Substitutions in an antibody Fv modelled against a MoaF-like domain-containing protein

The target is a MoaF-like domain-containing protein from Flammeovirgaceae: MNKKDLAGKTLVYAYDNGESYQLDFEEKLVKWTCIAGSAKGYSGTEIYDFAEVAPDILFVSWLEKSREVVSAVFNLNTMKVFCSYVYEMEKHQWEGKIISFSGR

The starting Fv, with VH and VL each numbered sequentially, is: VH: EVQLVESGGGLVQPGGSLRLSCAASGFDSDRGVSHWVRQAPGKGLEWVAGIYIQSGNSYYADSVKGRFTISADTSKNTAYLQMNSLRAEDTAVYYCARSLSIHSFYLHYWGQGTLVTVSS VL: DIQMTQSPSSLSASVGDRVTITCRASQDIDNYLAWYQQKPGKAPKLLISWASRLRSGVPSRFSGSGSGTDFTLTISSLQPEDFATYYCQQAKSFSGTFGQGTKVEIK

In silico complex, binder last:
């Protein structure tokens, strides 16, 4: 799977902290939307990097305009997400569950 | 070059209404949360209300729920606090402040404050 | 809601003294803690974020420590310009709850 294969797909996931997100992939851009939690309705469109690091294990990363760095691993075999979130030189790890991946 | 400027404070009778404005300039994006924090004379800081600037989601301290409404107009880079049914205990300097992340709420920028006096 | 309790509410100190202010959260806030300084007639100023990260331009005599529920602000050698009121604030939840403040006065 490459970025061309990812284009047009939608990924929905929820972190254990109660926040949920939707990613809408294009070939060069990803739109993220917060769909649950206190920031519900917030969205952004970012240039992203992608690699399928093993079969059905997706590594996605981007830099947001607020200078936040998001690096996430989506394991479609276990339906788990792991995220490294960096802001102001402080790193936090979040974990959660994949709800859906459209076009499977 | 980042600035927050409050306006709209003044003297008002109990039960009256007042609208505060917070004009923002010099910010790189419309992301983050706009906050109102008040300080009664001789007292500490009290968080009053906040609004996620892009989504419009808003939250209030229990002391002001049902009486105060926070809003934002992104086209004018301005947040508002509509204060209704004002009481003597609402007398304070009102600061606007801005947090830059939607995930952590450090108040990086503050205005200089506007005084609201509710006198019976 | 997360409650923040500062101690002491006031203290008297001399120039050159080491000053320690503590802050306790009612639940685990990891390192989502800020310290603010406020001088009379002025807006608060962010000194420290993430419990220990000094904001640019803050003198190195200020330091912060702690995680979880217990946090400390230290001024290693108090200067005349440090006589002010200090507030802790949890930055983990939206409703940025403040401690009640600690007034640092000239002895």
């Amino acid at each position: 799977m490459n970025k061309k294969d990812l284009a047009g797909k939608t990924l929905v996931y929820a972190y254990d902290n109660g926040e949920s997100y939707q990613l809408d992939f294009e070939e060069k851009l990803v739109k993220w939307t917060c769909i649950a939690g206190s920031a519900k309705g917030y969205s952004g469109t970012e240039i992203y990097d992608f690699a399928e690091v093993a079969p059905d294990i997706l590594f996605v990363s981007w830099l947001e305009k607020s200078r936040e760095v998001v690096s996430a691993v989506f394991n479609l075999n276990t339906m788990k997400v792991f995220c490294s979130y960096v802001y102001e030189m402080e790193k936090h790890q979040w974990e959660g569950k994949i709800i859906s991946f459209s076009g499977r | 070059e980042v600035q927050l400027v409050e306006s709209g404070g003044g003297l008002v009778q109990p039960g009256g209404s007042l609208r505060l404005s917070c004009a923002a300039s010099g910010f790189d994006s419309d992301r983050g949360v706009s906050h109102w924090v008040r300080q009664a004379p001789g007292k500490g800081l009290e968080w009053v209300a906040g609004i996620y600037i892009q989504s419009g989601n808003s939250y209030y301290a229990d002391s002001v729920k049902g009486r105060f409404t926070i809003s934002a107009d992104t086209s004018k880079n301005t947040a508002y606090l509509q204060m209704n049914s004002l009481r003597a205990e609402d007398t304070a300097v009102y600061y606007c402040a801005r947090s830059l992340s939607i995930h952590s709420f450090y108040l990086h920028y503050w205005g200089q404050g506007t005084l609201v006096t509710v006198s019976s | 809601d997360i409650q923040m309790t500062q101690s002491p509410s006031s203290l008297s100190a001399s120039v050159g003294d080491r000053v320690t202010i503590t802050c306790r959260a009612s639940q685990d806030i990891d390192n989502y803690l800020a310290w603010y300084q406020q001088k009379p007639g002025k807006a608060p100023k962010l000194l420290i974020s993430w419990a220990s990260r000094l904001r640019s331009g803050v003198p190195s005599r200020f330091s912060g420590s702690g995680s979880g529920t217990d946090f400390t602000l230290t001024i290693s050698s108090l200067q005349p310009e440090d006589f002010a009121t200090y507030y802790c604030q949890q930055a983990k939840s939206f409703s940025g709850t403040f401690g009640q403040g600690t007034k640092v006065e000239i002895k």

Every structure described here, and every gain or loss, is a computational estimate rather than a measurement.

Variant 1 changes VH histidine 103 to arginine, VH tyrosine 106 to phenylalanine and VL arginine 53 to asparagine. The modelled interface deteriorates, and the starting Fv remains the parent, the best design so far. In CDR-H3, Arg103 trades a hydrogen bond to target Glu19 for salt bridges to Glu64 and Glu68, while Phe106 makes no lasting contact. VL Asn53 keeps only a hydrogen bond to target Glu90. Polar contacts lost at VH Arg31, Asn57 and Ser101 may offset the new bridges.

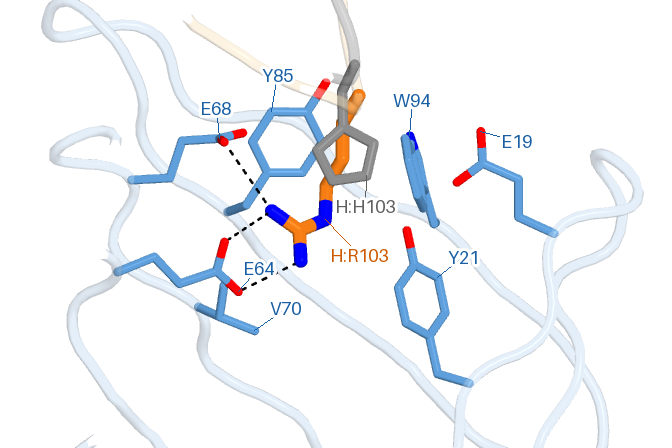
VH histidine 103 (gray) to arginine (orange), with target residues including Glu19, Glu64 and Glu68 (blue). Here and below, any dashes link polar atoms that lie close in one sampled model; the text counts only contacts that most of the models share.

Variant 2 combines VH arginine 31 to leucine, VH asparagine 57 to threonine and VL asparagine 31 to aspartate. The modelled interface deteriorates sharply, leaving no reliable pose. Leucine cannot reproduce the parent's salt bridges to target Glu46 and Glu64, threonine may not reach the backbone of target Ser38 and Lys40, and aspartate would face the like charge of target Glu90. These possible costs cannot be separated.

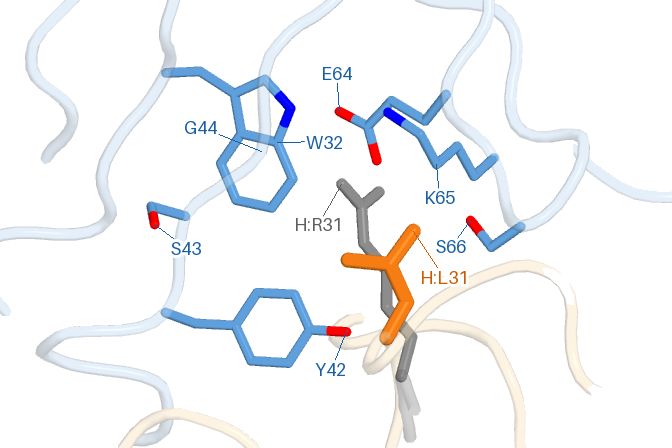
VH arginine 31 to leucine, near target Trp32, Tyr42 and Glu64.

Variant 3 changes only VL asparagine 31 to lysine, in CDR-L1, and the modelled interface deteriorates. The parent's amide hydrogen bonds to target Glu90. Lysine might seem a natural partner for that acid, but the Fv's placement becomes uncertain, suggesting that a short hydrogen-bonding group fits better than a long, charged one.

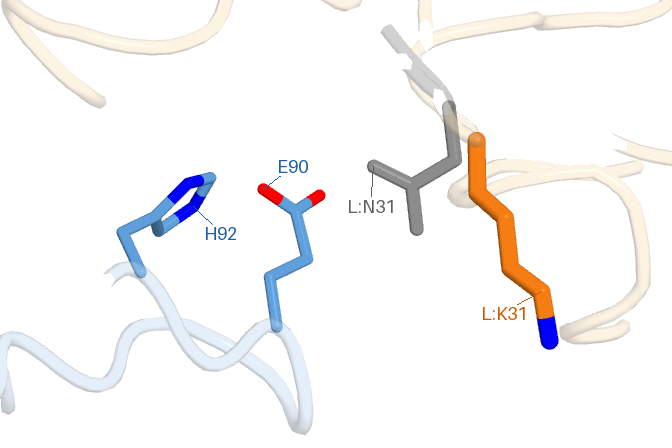
VL asparagine 31 to lysine, beside target Glu90 and His92.

In variant 4, VH glycine 32 to lysine, tyrosine 52 to threonine and serine 55 to glycine together cause a large deterioration of the modelled interface. In the parent, the VH Gly32 backbone hydrogen bonds to target Tyr42, VH Tyr52 covers target Ser38, Ala39 and Tyr42, and VH Ser55 rests on target Gly41. No dependable pose emerges, perhaps because CDR-H1 gains bulk while CDR-H2 loses contact surface.

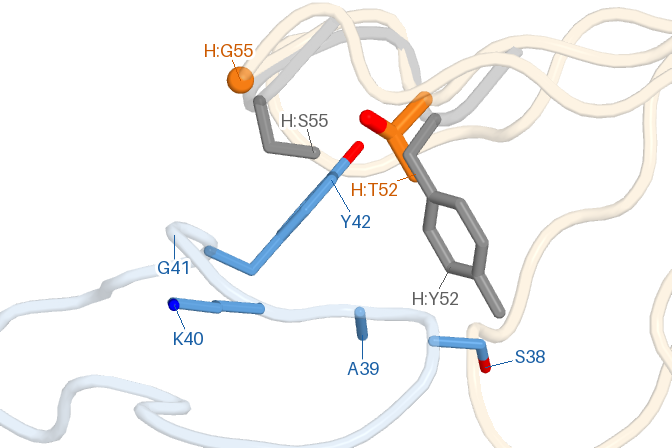
VH tyrosine 52 to threonine and serine 55 to glycine, overlaid on the parent's pose beside target residues Ser38 to Tyr42.

Variant 5 carries VH tyrosine 52 to arginine, isoleucine 53 to tryptophan, serine 55 to phenylalanine and serine 104 to asparagine. The modelled interface deteriorates greatly, and the new contacts cannot be assigned. Removing the ring that lies against target Ser38 and Ala39, while adding large aromatics near Gly41 and Tyr42, plausibly spoils the fit of CDR-H2.

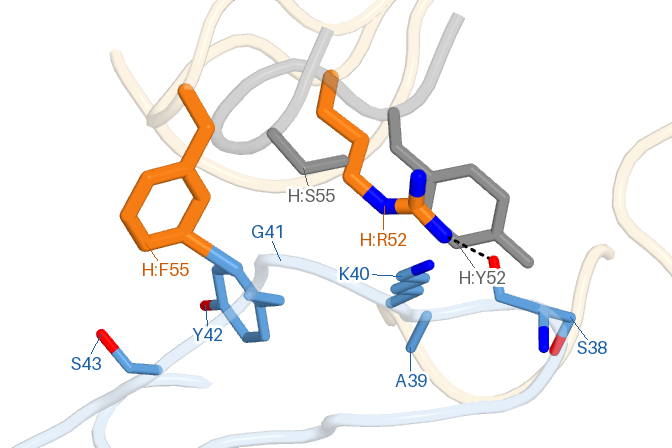
VH tyrosine 52 to arginine and serine 55 to phenylalanine, along target residues Ser38 to Ser43.

Variant 6 alters CDR-H3 with VH isoleucine 102 to valine, histidine 103 to arginine, serine 104 to valine and tyrosine 106 to phenylalanine. The modelled interface improves, and this becomes the parent. VH Arg103 again bridges target Glu64 and Glu68 and lies against Tyr85 and Trp94, now also hydrogen bonding to Tyr21. VH Val104 packs against target Tyr85 and Tyr87, where serine only grazed Tyr87, while VH Val102 keeps just its contact with target Tyr42. Nearby, VL Trp50 engages target Tyr87 and VL Arg55 pairs with target Glu88. Given variant 1, any benefit of VH Arg103 seems to depend on its surroundings.

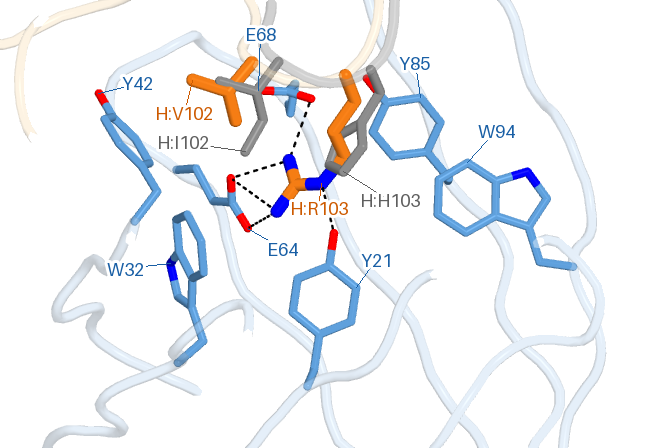
VH histidine 103 to arginine and isoleucine 102 to valine, with target Tyr21, Tyr42, Glu64 and Glu68.

With VH serine 101 to arginine alone, in variant 7, the modelled interface deteriorates severely. The serine hydrogen bonds to target Glu68 and sits against Tyr87. Arginine yields no trustworthy pose despite the neighbouring acid, probably because it is too large for the space.

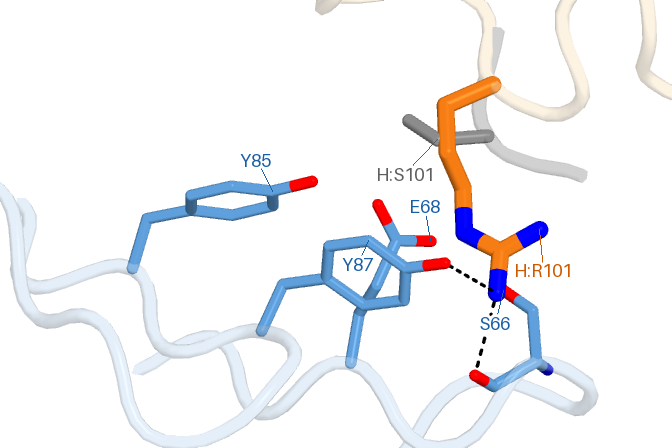
VH serine 101 to arginine, near target Glu68, Tyr85 and Tyr87.

Variant 8 introduces VH glycine 32 to serine, tyrosine 52 to leucine and arginine 103 to glutamate. The modelled interface deteriorates markedly, and the Fv has no settled position. Repulsion is a likely contributor, since glutamate would face target Glu64 and Glu68 in place of their salt-bridge partner. Leucine also cannot make the tyrosine's hydrogen bond to target Ser38.

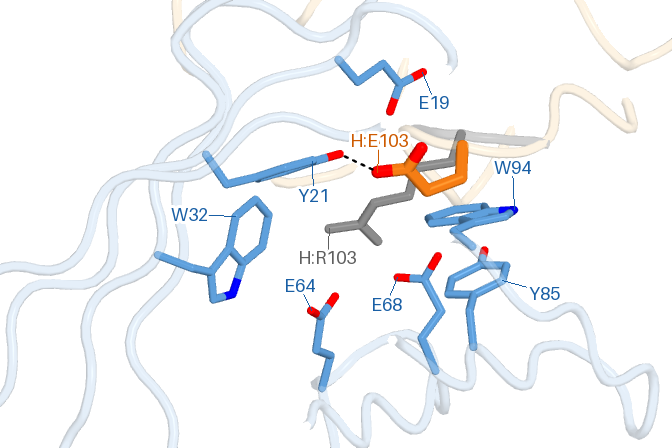
VH arginine 103 to glutamate, with target Glu19, Glu64 and Glu68.

Variant 9 isolates VL arginine 53 to asparagine, in CDR-L2. The modelled interface improves, and the substitution is kept. The contacts do not readily explain this: arginine forms a salt bridge with target Glu90 and hydrogen bonds to the backbone of Glu88 and Met89, whereas asparagine only brushes them. VL Trp50 gains packing against target Glu88, but VH Arg103 loses it against target Trp94. This design differs from variant 1 only by VH Val102 and Val104, which points to a benefit from that pair.

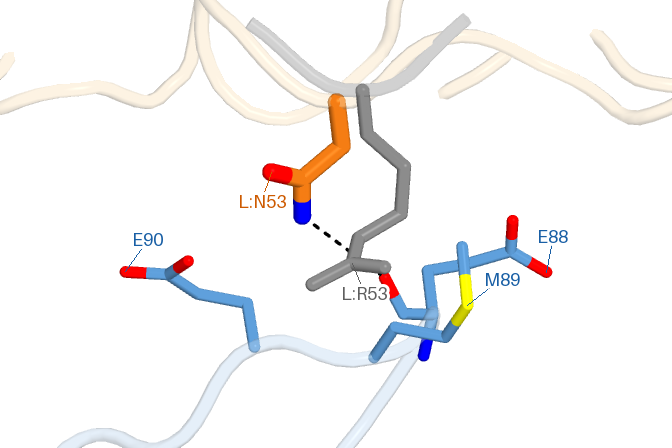
VL arginine 53 to asparagine, beside target Glu88, Met89 and Glu90.

Variant 10 reverts VH arginine 103 to histidine, VH valine 104 to serine and VL asparagine 53 to arginine. A large deterioration of the modelled interface follows. VH His103 still packs among the target's aromatics but lacks the salt bridges to target Glu64 and Glu68, and VH Ser104 gives up the packing against target Tyr85 and Tyr87. VL Arg55 also loses its bridge to target Glu88. Charge pairing and nonpolar packing may both matter here.

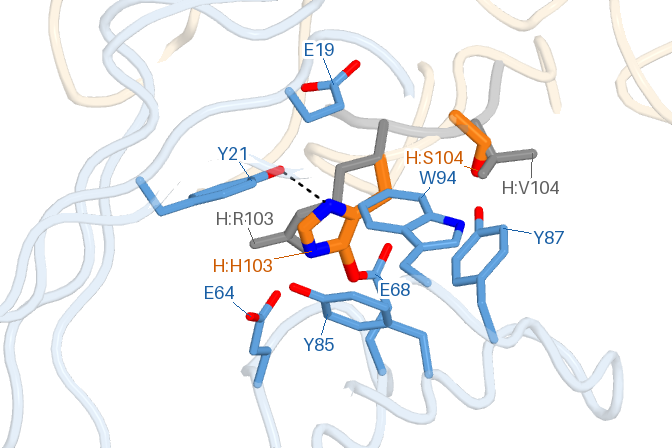
VH arginine 103 to histidine and valine 104 to serine, with target Glu64, Glu68, Tyr85 and Tyr87.

In variant 11, VH arginine 103 to histidine accompanies VH phenylalanine 105 to tryptophan, VH phenylalanine 106 to tyrosine and VL asparagine 31 to serine. The modelled interface deteriorates steeply, with no credible pose. VH Phe105 and Phe106 have little or no target contact in the parent, so likelier causes are the removal of the VH Arg103 salt bridges and of the VL Asn31 amide, which hydrogen bonds to target Glu90 and His92.

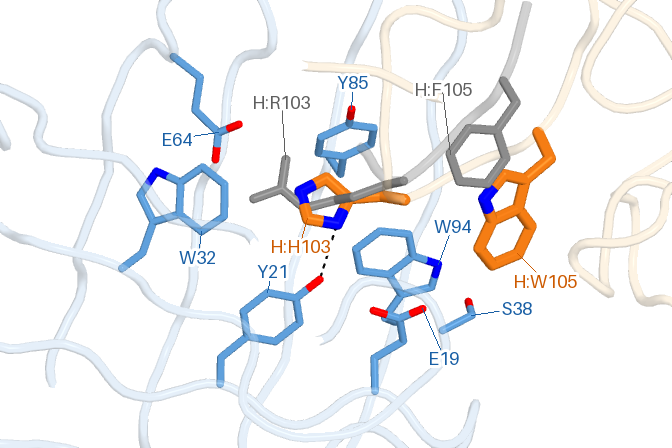
VH arginine 103 to histidine and phenylalanine 105 to tryptophan, with target Tyr21, Ser38, Glu64 and Tyr85.

Variant 12 changes VH arginine 31 to glutamate, VL serine 49 to valine and VL arginine 55 to glutamine. The modelled interface improves, giving a new parent. VH residue 31 leaves target Tyr42 and Glu46 to lie against Lys65, which also gains a salt bridge from VH Asp28. At target Glu88, the framework residue VL Val49 adds packing, and VL Gln55 replaces a salt bridge with a hydrogen bond. A more acidic CDR-H1 may suit the target lysine, although no substitution is tested alone.

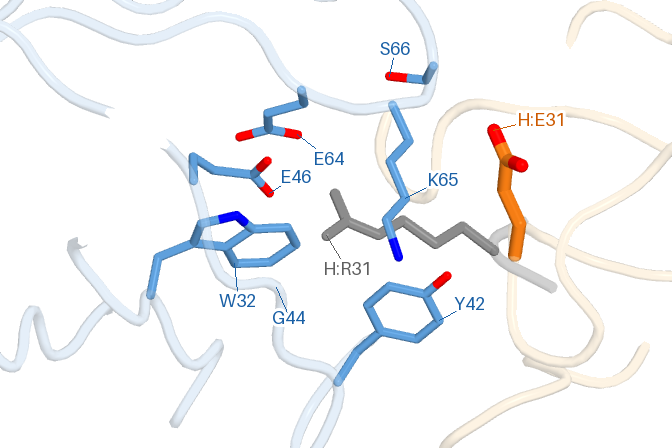
VH arginine 31 to glutamate, near target Tyr42, Glu46 and Lys65.

Variant 13 combines VH aspartate 28 to phenylalanine, VH glycine 32 to glutamine and VL asparagine 31 to leucine, and the modelled interface deteriorates strongly. The salt bridge to target Lys65 disappears, and VL Leu31 cannot maintain the hydrogen bonds to target Glu90 and His92. VH Gln32 retains the backbone hydrogen bond to target Tyr42. VH Glu31 now contacts that tyrosine too, but approaches target Glu46, a probable source of repulsion.

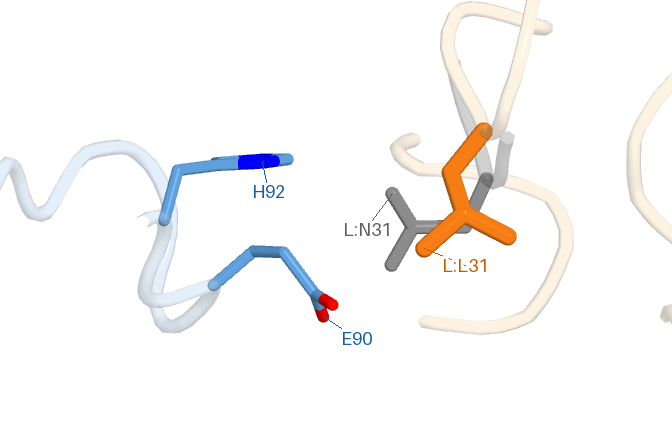
VL asparagine 31 to leucine, beside target Glu90 and His92.

With VH serine 55 to threonine, VH phenylalanine 105 to tyrosine and VL valine 49 to serine, variant 14 improves the modelled interface and replaces the parent. VH Thr55 reaches target Tyr42 as well as Gly41, plausibly through its added methyl group. VH Tyr105 only skims target Ser38, and VL Ser49 largely releases target Glu88. Packing also shifts elsewhere: VH Arg103 gains target Glu19 and Tyr21, and target Tyr85 passes from VH Val104 to VL Trp50. The gain may therefore be partly indirect.

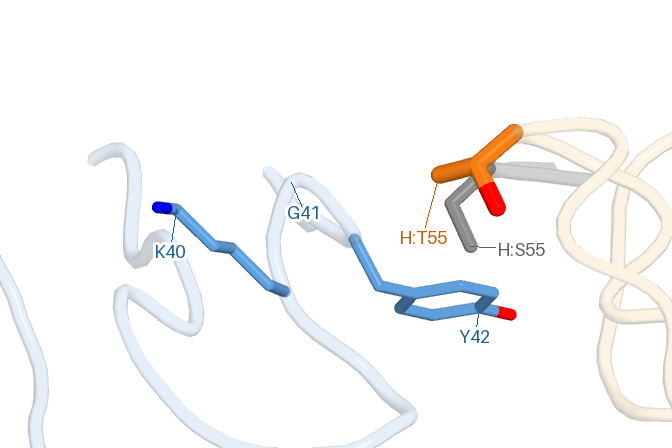
VH serine 55 to threonine, with target Lys40, Gly41 and Tyr42.

Variant 15 carries VH glutamate 31 to glycine, glutamine 54 to leucine and valine 104 to methionine. The modelled interface deteriorates greatly, and the pose is unresolved. The glutamate touches the target only lightly in this parent. Leucine lacks the amide of VH Gln54, which hydrogen bonds to the target Ser43 backbone, and methionine may be too long for the space beside target Tyr87.

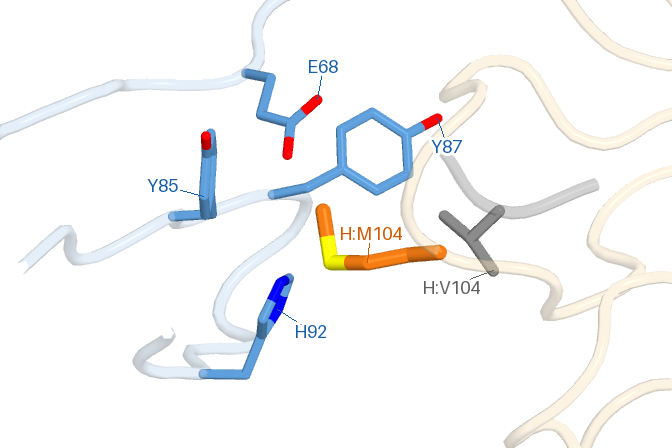
VH valine 104 to methionine, near target Tyr85, Tyr87 and His92.

Variant 16 applies VH serine 101 to arginine to the current parent. Once more the modelled interface deteriorates severely and no reliable pose is found. The parent's serine still contacts target Glu68 and Tyr87, so the intervening substitutions appear not to have made room for arginine.

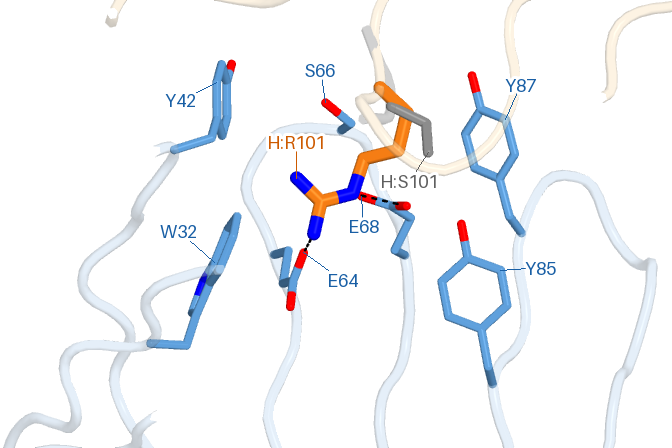
VH serine 101 to arginine, with target Glu64, Glu68, Tyr85 and Tyr87.

Variant 14 is the best design overall, with a confidently modelled interface that is greatly improved over the start. It carries VH Glu31, Thr55, Val102, Arg103, Val104, Tyr105 and Phe106, together with VL Asn53 and Gln55.

Its sequence is: VH: EVQLVESGGGLVQPGGSLRLSCAASGFDSDEGVSHWVRQAPGKGLEWVAGIYIQTGNSYYADSVKGRFTISADTSKNTAYLQMNSLRAEDTAVYYCARSLSVRVYFLHYWGQGTLVTVSS VL: DIQMTQSPSSLSASVGDRVTITCRASQDIDNYLAWYQQKPGKAPKLLISWASNLQSGVPSRFSGSGSGTDFTLTISSLQPEDFATYYCQQAKSFSGTFGQGTKVEIK

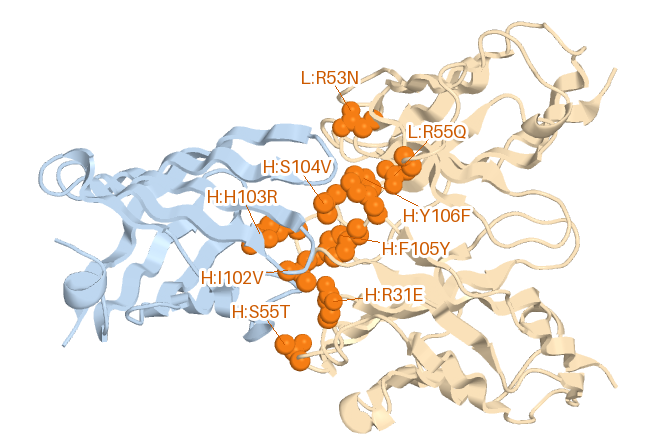
The final complex, with the target pale blue, the Fv pale orange and side chains differing from the start as orange spheres.

The predictions favor a CDR-H3 that matches the target's mixed acidic and aromatic strands: arginine at VH 103 to reach target Glu64 and Glu68, compact valines at VH 102 and 104, and a small hydroxyl side chain at VH 101. Along target residues Ser38 to Ser43, the preferred design offers an aromatic ring at VH 52, amides at VH 54 and 57, threonine at VH 55 and glycine at VH 32. Acidic residues at VH 28 and 31 lie near target Lys65.

Around target residues Tyr87 to His92, the models favor the broad ring of VL Trp50 and neutral amides at VL 31, 53 and 55. Positive charge is not favored merely because a target acid is close, as single substitutions at VH 101, VL 31 and VL 53 show. On the weaker evidence of combined substitutions, the predictions also argue against an acid at VH 103, added aromatic bulk at VH 53 and 55, and the loss of VH Tyr52 or Asp28.